Target, the UPF0208 membrane protein YfbV from Rheinheimera (possibly one domain of it): MRTDVGHTLQLGVVYSQTWPRLQELNLMFPENRVIRLTLLLKMWMPPLAVLSVCVQLQYFGSSYLWSALACGLFMLALPLQGYFWLGVRSQSQLPPAVSHWYQDIRAQMQQAGVQVPQAATGKPCYADLANVLQSALRQLDKAFFHHWF

Starting antibody Fv: VH: DVQLQESGPSLVKPSQTLSLTCSVTGDSVSLYTWSWIRKFPGNRLEYMGYVNFFGLTYYNPSLKSRISITRDTSKNQYYLDLNSVTTEDTATYYCANMQRDYWGQGTLVTVSA VL: DIVLTQSPATLSVTPGNSVSLSCRASQSVKKYLHWYQQKSHESPRLLIKYASKRESGIPSRFRGRGRGTRFRLSINSVETEDFGMYFCQQIFSRPVTFGGGTKLEIK

This is the structural model for those sequences.
Amino acid sequence: MRTDVGHTLQLGVVYSQTWPRLQELNLMFPENRVIRLTLLLKMWMPPLAVLSVCVQLQYFGSSYLWSALACGLFMLALPLQGYFWLGVRSQSQLPPAVSHWYQDIRAQMQQAGVQVPQAATGKPCYADLANVLQSALRQLDKAFFHHWF
Amino acid sequence: DVQLQESGPSLVKPSQTLSLTCSVTGDSVSLYTWSWIRKFPGNRLEYMGYVNFFGLTYYNPSLKSRISITRDTSKNQYYLDLNSVTTEDTATYYCANMQRDYWGQGTLVTVSA
Amino acid sequence: DIVLTQSPATLSVTPGNSVSLSCRASQSVKKYLHWYQQKSHESPRLLIKYASKRESGIPSRFRGRGRGTRFRLSINSVETEDFGMYFCQQIFSRPVTFGGGTKLEIK
């Protein structure tokens, strides 16, 4: 994989930190479920991979070294797959209905006189939506925002 | 142009369920927050509740046990059901989109024996 | 619930004169107050958003101001088409509430 993979993983990490933790979003967007799963894999897979290698070598001897290492590497790769998916997702274009909703949020922020994130160049992506949602939650009062949701 | 039209019975007996339909033309009911508001004979307005973009509902606590708001995106309509009505529920009922200032014409519903 | 008290309940004015309508909230609603107009046998129409921002298509003779608990709607040079009911609405706290209304009538 080239440096593009590294950038995609970095985008995935940033996106996971940007996406709001609202239960209302879970009805239409898988992001919070994928983020939660990715964090669980990041927390649990390294120690489980070490344990797996150790147990396989203990019970089956050093002739199984390559199999144990392959299993361990697969386990370590799982959280990276989560972040890669999030990185690719963040650069994907919004569906038309969601794009319309994104523009309505931006318009509402302008009418309320709060700072609006920079408009997307061309068609908006999920990263643009995440930035707008995070900005709206920070700048608008929760009561007003909840009447929107 | 966007138009909202309320439809339903104009007379309902006490203890029955008031059911109203809002038909939306010119825009999609799936895109915004859609509300019900009523105006009592003394010119007092009451916000009843809404259904939002996600299909989630909010109800005024004064009505919470009696109110239900639903939508049908295939018919482009949303609905109000108010259970166990009394004569105090006599009012003009409006469907509205408060985000875009779309209002229906209003329909007077009278609750009497 | 946030109670909105409008005053006066009725305001008689000769066309061409200016008026000011008051809306007072029982607790701070910051800038989250809207003004609506309702003429006889019509649906409400939004005039002012966020205490001071005129909705598109609303004449410049309508002006809103205020913050916190005290709000005013001013109408310069009232025209015959301006008579009717005026309501304030707060959207700061659930449930959304309306004021009791001010009737603007011809003197």

The site combines the target's helical residues around Met28, Pro96 to Ala112 and Phe144 with its Asp141 loop and its tail, His147 to Phe149. Numbering is sequential along each chain, and binder residues are labelled heavy-chain or light-chain. All structures and binding effects here are computed, not measured.

## Mutant 1

Asparagine, tyrosine and leucine in place of light-chain Lys53, Ile91 and Phe92 are expected to lower affinity. All three new residues hydrogen-bond to the target, at Gln111 or His146. However, light-chain Lys31, Tyr32 and Tyr50 lose their bonds to target Ala112, Asp141 and Gln108, which may outweigh the gains.

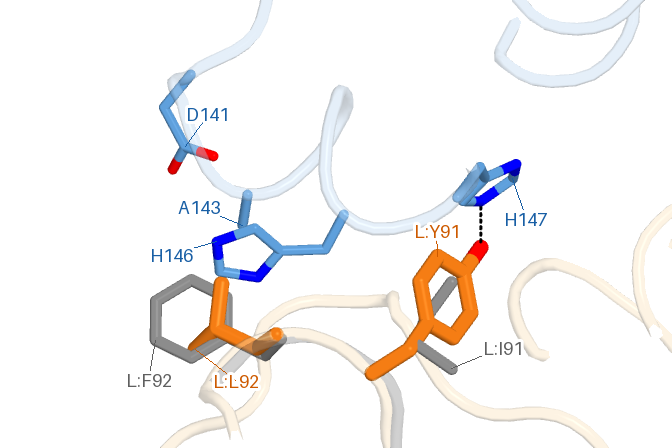
Tyrosine and leucine in place of light-chain Ile91 and Phe92 near target Ala143, His146 and His147, with old side chains gray, new ones orange and target residues blue. These views use one predicted model apiece and draw its polar contacts as dashes; a bond that most other predictions lack is treated as absent in the text.

## Mutant 2

Introduce leucine and isoleucine in place of heavy-chain Thr33 and Asn52, with asparagine in place of light-chain Lys53, and predicted binding falls sharply. No reliable complex emerges. The original heavy-chain pair only grazes the target's tail, where larger, nonpolar side chains may fit poorly.

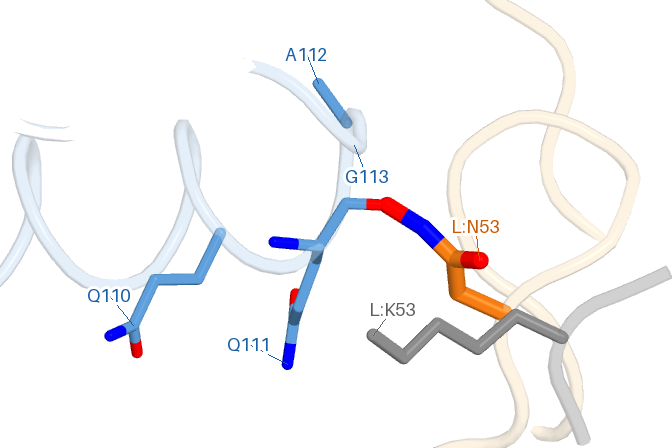
Asparagine in place of light-chain Lys53, near target Gln111 and Ala112.

## Mutant 3

Arginine, aspartate and glutamine in place of light-chain Lys31, Tyr32 and Tyr50 probably mean a large loss in predicted affinity. The binding mode becomes uncertain. Both tyrosines originally pack against target Phe144 and make hydrogen bonds, and the new aspartate could repel target Asp141.

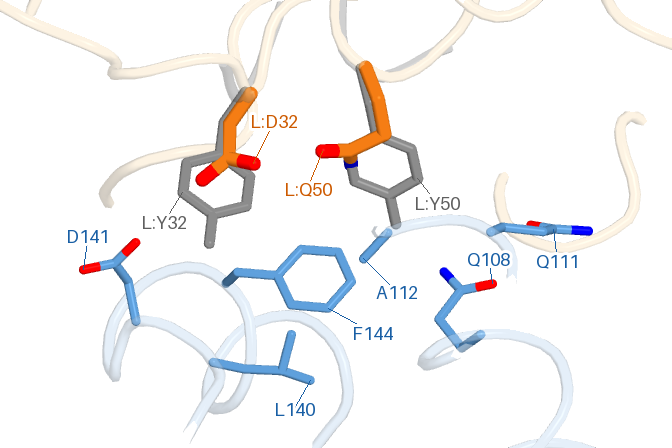
Aspartate and glutamine in place of light-chain Tyr32 and Tyr50, overlaid on the earlier pose near target Gln108, Asp141 and Phe144.

## Mutant 4

Glutamine in place of light-chain Phe92 is expected to weaken binding. Both side chains only brush the target near Ala143, but light-chain Tyr32 loses its bond to target Asp141, suggesting an indirect cost.

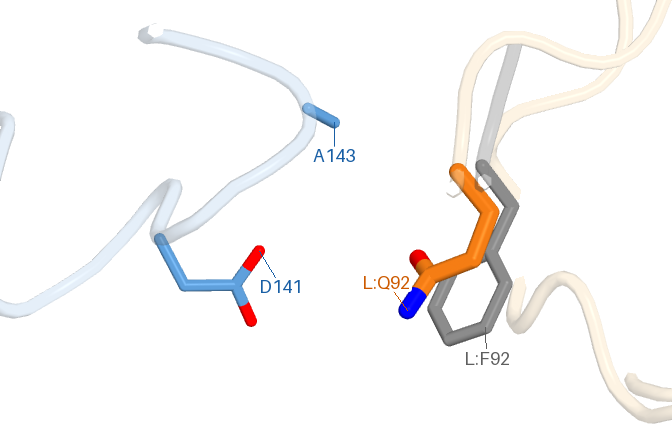
Glutamine in place of light-chain Phe92, near target Asp141 and Ala143.

## Mutant 5

Put tyrosine in place of heavy-chain Asn52 and modelled binding declines. The asparagine sits lightly against target Trp148 and Phe149. The tyrosine packs against Glu24, Leu137, Asp141 and Trp148 in a different pose, so it may be too bulky for the original arrangement.

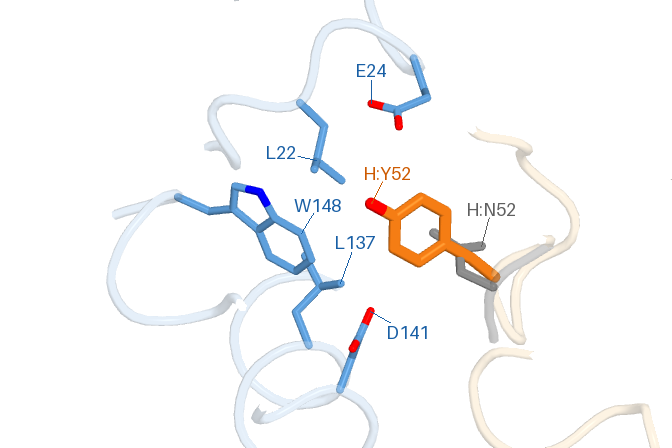
Tyrosine in place of heavy-chain Asn52, with the old binder overlaid on the new pose near target Glu24, Leu137 and Trp148.

## Mutant 6

With aspartate in place of heavy-chain Asn52, and glutamine and leucine in place of light-chain Tyr50 and Arg94, the likely result is much lower predicted affinity. No dependable pose remains. The edits remove side chains lying against target Gln111, Phe144 and His146, and their effects cannot be separated.

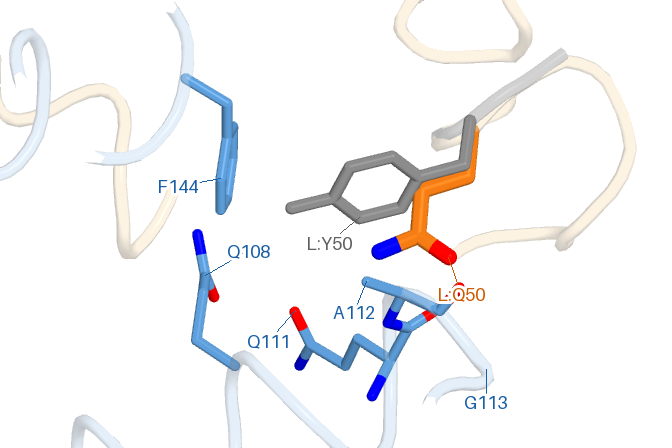
Glutamine in place of light-chain Tyr50, overlaid on the earlier pose near target Gln108, Gln111 and Phe144.

## Mutant 7

Tyrosine in place of heavy-chain Phe54 is expected to raise affinity. The ring leaves target Phe29 but stays against Met28 and gains a hydrogen bond to its backbone, plausibly through the added hydroxyl. Heavy-chain Gln99 also gains a bond to target Asp104. This mutant becomes the running best.

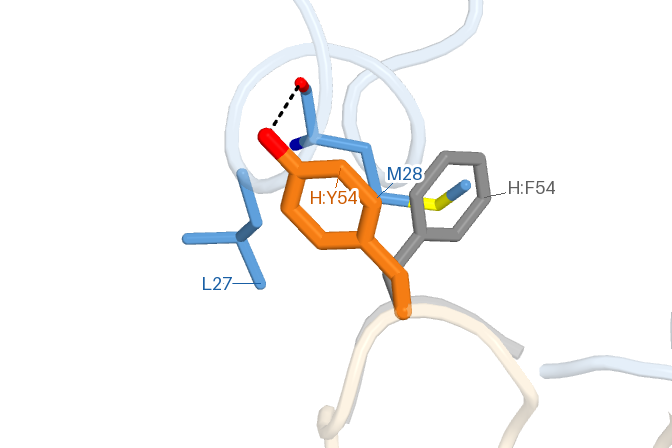
Tyrosine in place of heavy-chain Phe54, with the old binder overlaid on the new pose near target Leu27 and Met28.

## Mutant 8

Introduce histidine in place of heavy-chain Gln99 and predicted binding drops. Histidine keeps the packing against target Trp148 but trades the bond to Asp104 for one to the His147 backbone, apparently a poor exchange.

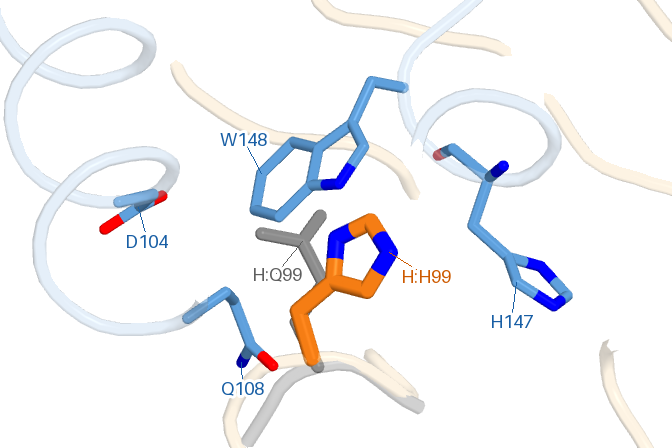
Histidine in place of heavy-chain Gln99, near target Asp104, His147 and Trp148.

## Mutant 9

Serine and phenylalanine in place of heavy-chain Leu31 and Tyr54, with asparagine in place of light-chain Pro95, probably cost predicted affinity. Serine largely gives up leucine's packing against target Ala97 and His100. Phenylalanine touches more residues but loses the Met28 backbone bond. Light-chain position 95 makes no lasting contact either way.

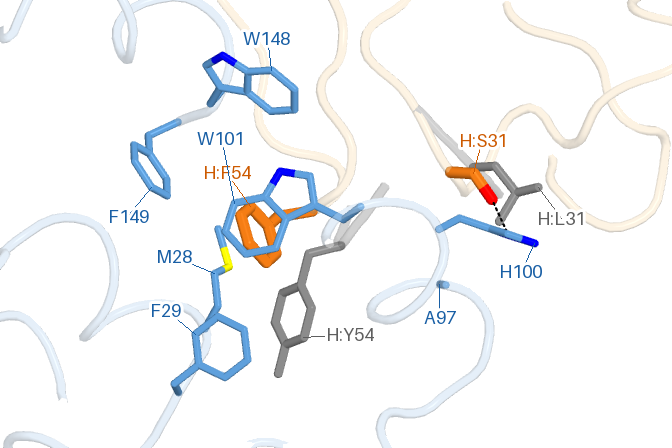
Serine and phenylalanine in place of heavy-chain Leu31 and Tyr54, near target Met28, Ala97 and His100.

## Mutant 10

Asparagine in place of heavy-chain Gln99, with threonine and tyrosine in place of light-chain Ile91 and Phe92, is expected to leave affinity about the same. Asparagine loses its hold on target Asp104 and Trp148, and threonine loosens contact with His146 and His147. Tyrosine keeps phenylalanine's contacts. Heavy-chain Leu31 and Tyr32 newly reach target Pro96 and His100, perhaps compensating. The running best is unchanged.

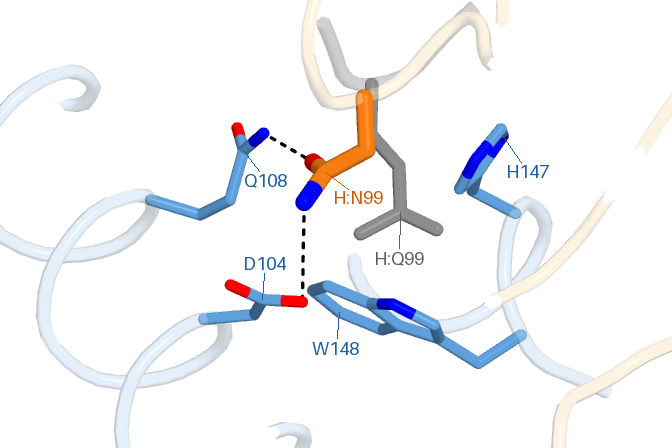
Asparagine in place of heavy-chain Gln99, near target Asp104, Gln108 and Trp148.

## Mutant 11

Put leucine in place of light-chain Tyr32 and modelled binding declines steeply. No trustworthy pose is found. Tyrosine packs against target Asp141, Ala143 and Phe144 while hydrogen-bonding to Asp141, a bond that leucine's side chain cannot make.

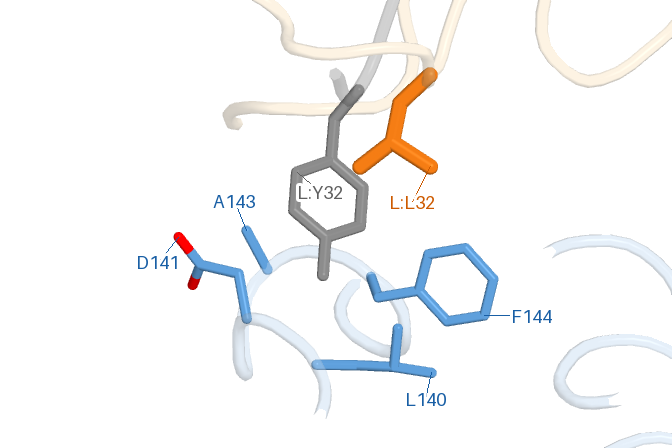
Leucine in place of light-chain Tyr32, near target Asp141, Ala143 and Phe144.

## Mutant 12

Tyrosine in place of heavy-chain Leu31, with threonine and asparagine in place of light-chain Ile91 and Pro95, probably brings a gain in predicted affinity. The ring extends leucine's packing against target Ala97 and His100 to Pro96. Threonine makes less contact than isoleucine and asparagine has no steady partner, so the tyrosine is a plausible but unproven cause. All three edits enter the running best.

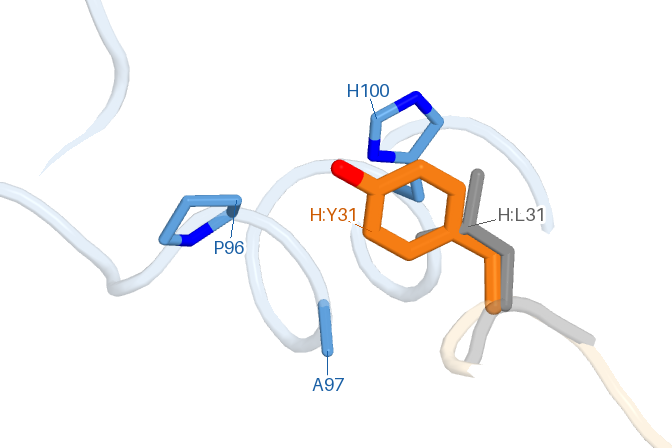
Tyrosine in place of heavy-chain Leu31, near target Pro96, Ala97 and His100.

## Mutant 13

Arginine in place of heavy-chain Tyr31, with tyrosine and valine in place of light-chain Lys53 and Phe92, is expected to reduce affinity. Arginine gives up target Pro96 and Ala97 and forms a salt bridge with Asp104, while heavy-chain Arg100 loses its own, so one bridge may simply replace another. The light-chain edits shed packing against target Gln111 and Ala143, though the tyrosine reaches Ala112 and Gly113.

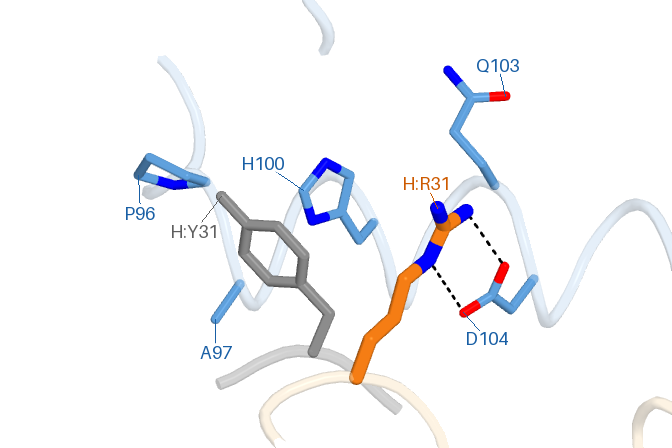
Arginine in place of heavy-chain Tyr31, near target Pro96, His100 and Asp104.

## Mutant 14

Introduce leucine in place of light-chain Tyr32, now in the updated running best, and predicted binding declines, less steeply than before. Leucine still packs against target Ala143 and Phe144 but loses Asp141, and light-chain Lys31 releases target Ala112. Nonpolar packing alone seems insufficient here.

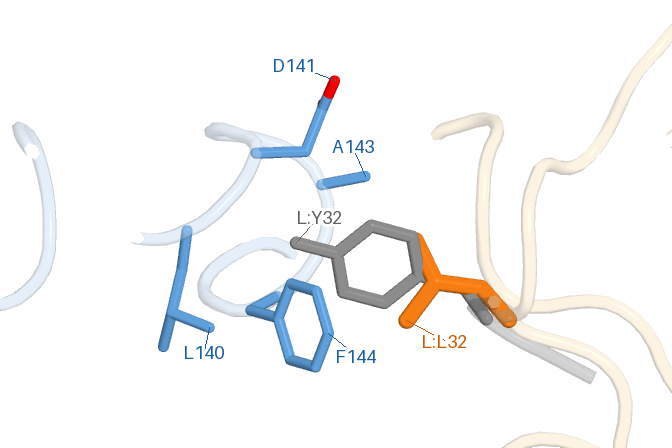
Leucine in place of light-chain Tyr32, near target Asp141, Ala143 and Phe144.

## Mutant 15

Arginine in place of heavy-chain Tyr32 probably improves predicted affinity. Tyrosine merely rests against target Asp104, whereas arginine forms a salt bridge with it and packs against His100. Heavy-chain Arg100 keeps its bridge and Tyr31 its packing, which may explain why arginine suits this position. The edit joins the running best.

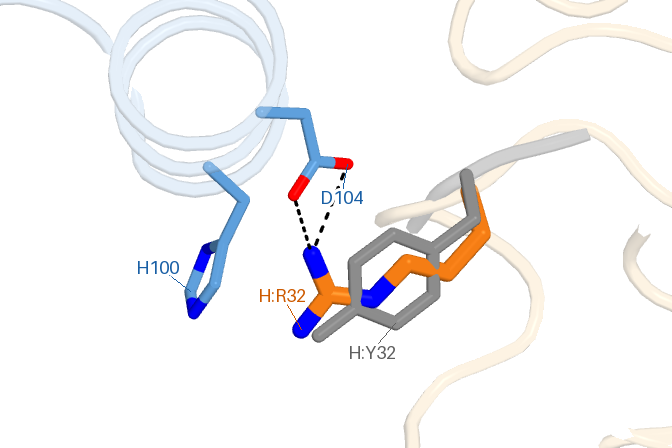
Arginine in place of heavy-chain Tyr32, near target His100 and Asp104.

## Mutant 16

Aspartate in place of heavy-chain Tyr31 is expected to lower affinity greatly. The complex can no longer be modelled with confidence. The ring covering target Pro96, Ala97 and His100 is gone, and a short, charged side chain probably suits that largely nonpolar patch poorly.

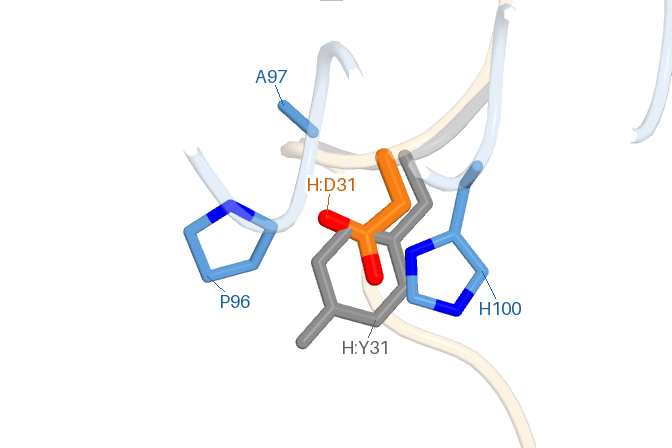
Aspartate in place of heavy-chain Tyr31, overlaid on the earlier pose near target Pro96, Ala97 and His100.

## What the target wants

The best design overall is mutant 15: VH: DVQLQESGPSLVKPSQTLSLTCSVTGDSVSYRTWSWIRKFPGNRLEYMGYVNFYGLTYYNPSLKSRISITRDTSKNQYYLDLNSVTTEDTATYYCANMQRDYWGQGTLVTVSA VL: DIVLTQSPATLSVTPGNSVSLSCRASQSVKKYLHWYQQKSHESPRLLIKYASKRESGIPSRFRGRGRGTRFRLSINSVETEDFGMYFCQQTFSRNVTFGGGTKLEIK

It carries heavy-chain Tyr31, Arg32 and Tyr54 with light-chain Thr91 and Asn95. Its modelled interface is confident, and its predicted binding is far better than the starting design's.

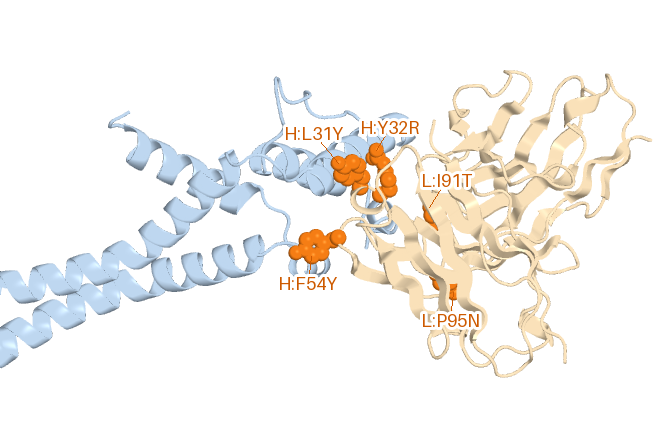
The whole final complex, with the target pale blue, the binder pale orange and the side chains that differ from the start as orange spheres.

In the heavy chain, the predictions favor a ring at 31 over target Pro96 to His100, arginine at 32 alongside Arg100 to pair with target Asp104, and tyrosine at 54 to reach the backbone of target Met28. They also favor keeping Asn52 and Gln99 against the target's tail.

In the light chain, they favor tyrosine at 32, which both bonds to target Asp141 and packs against Phe144, and an aromatic residue at 92 beside target Ala143. Light-chain Tyr50 and Arg94 contact target Gln108 and His146 and look worth keeping, though neither is changed alone.

The predictions argue against aspartate at heavy-chain 31, bulk at heavy-chain 52, leucine at light-chain 32, and new contacts that come at the cost of established hydrogen bonds.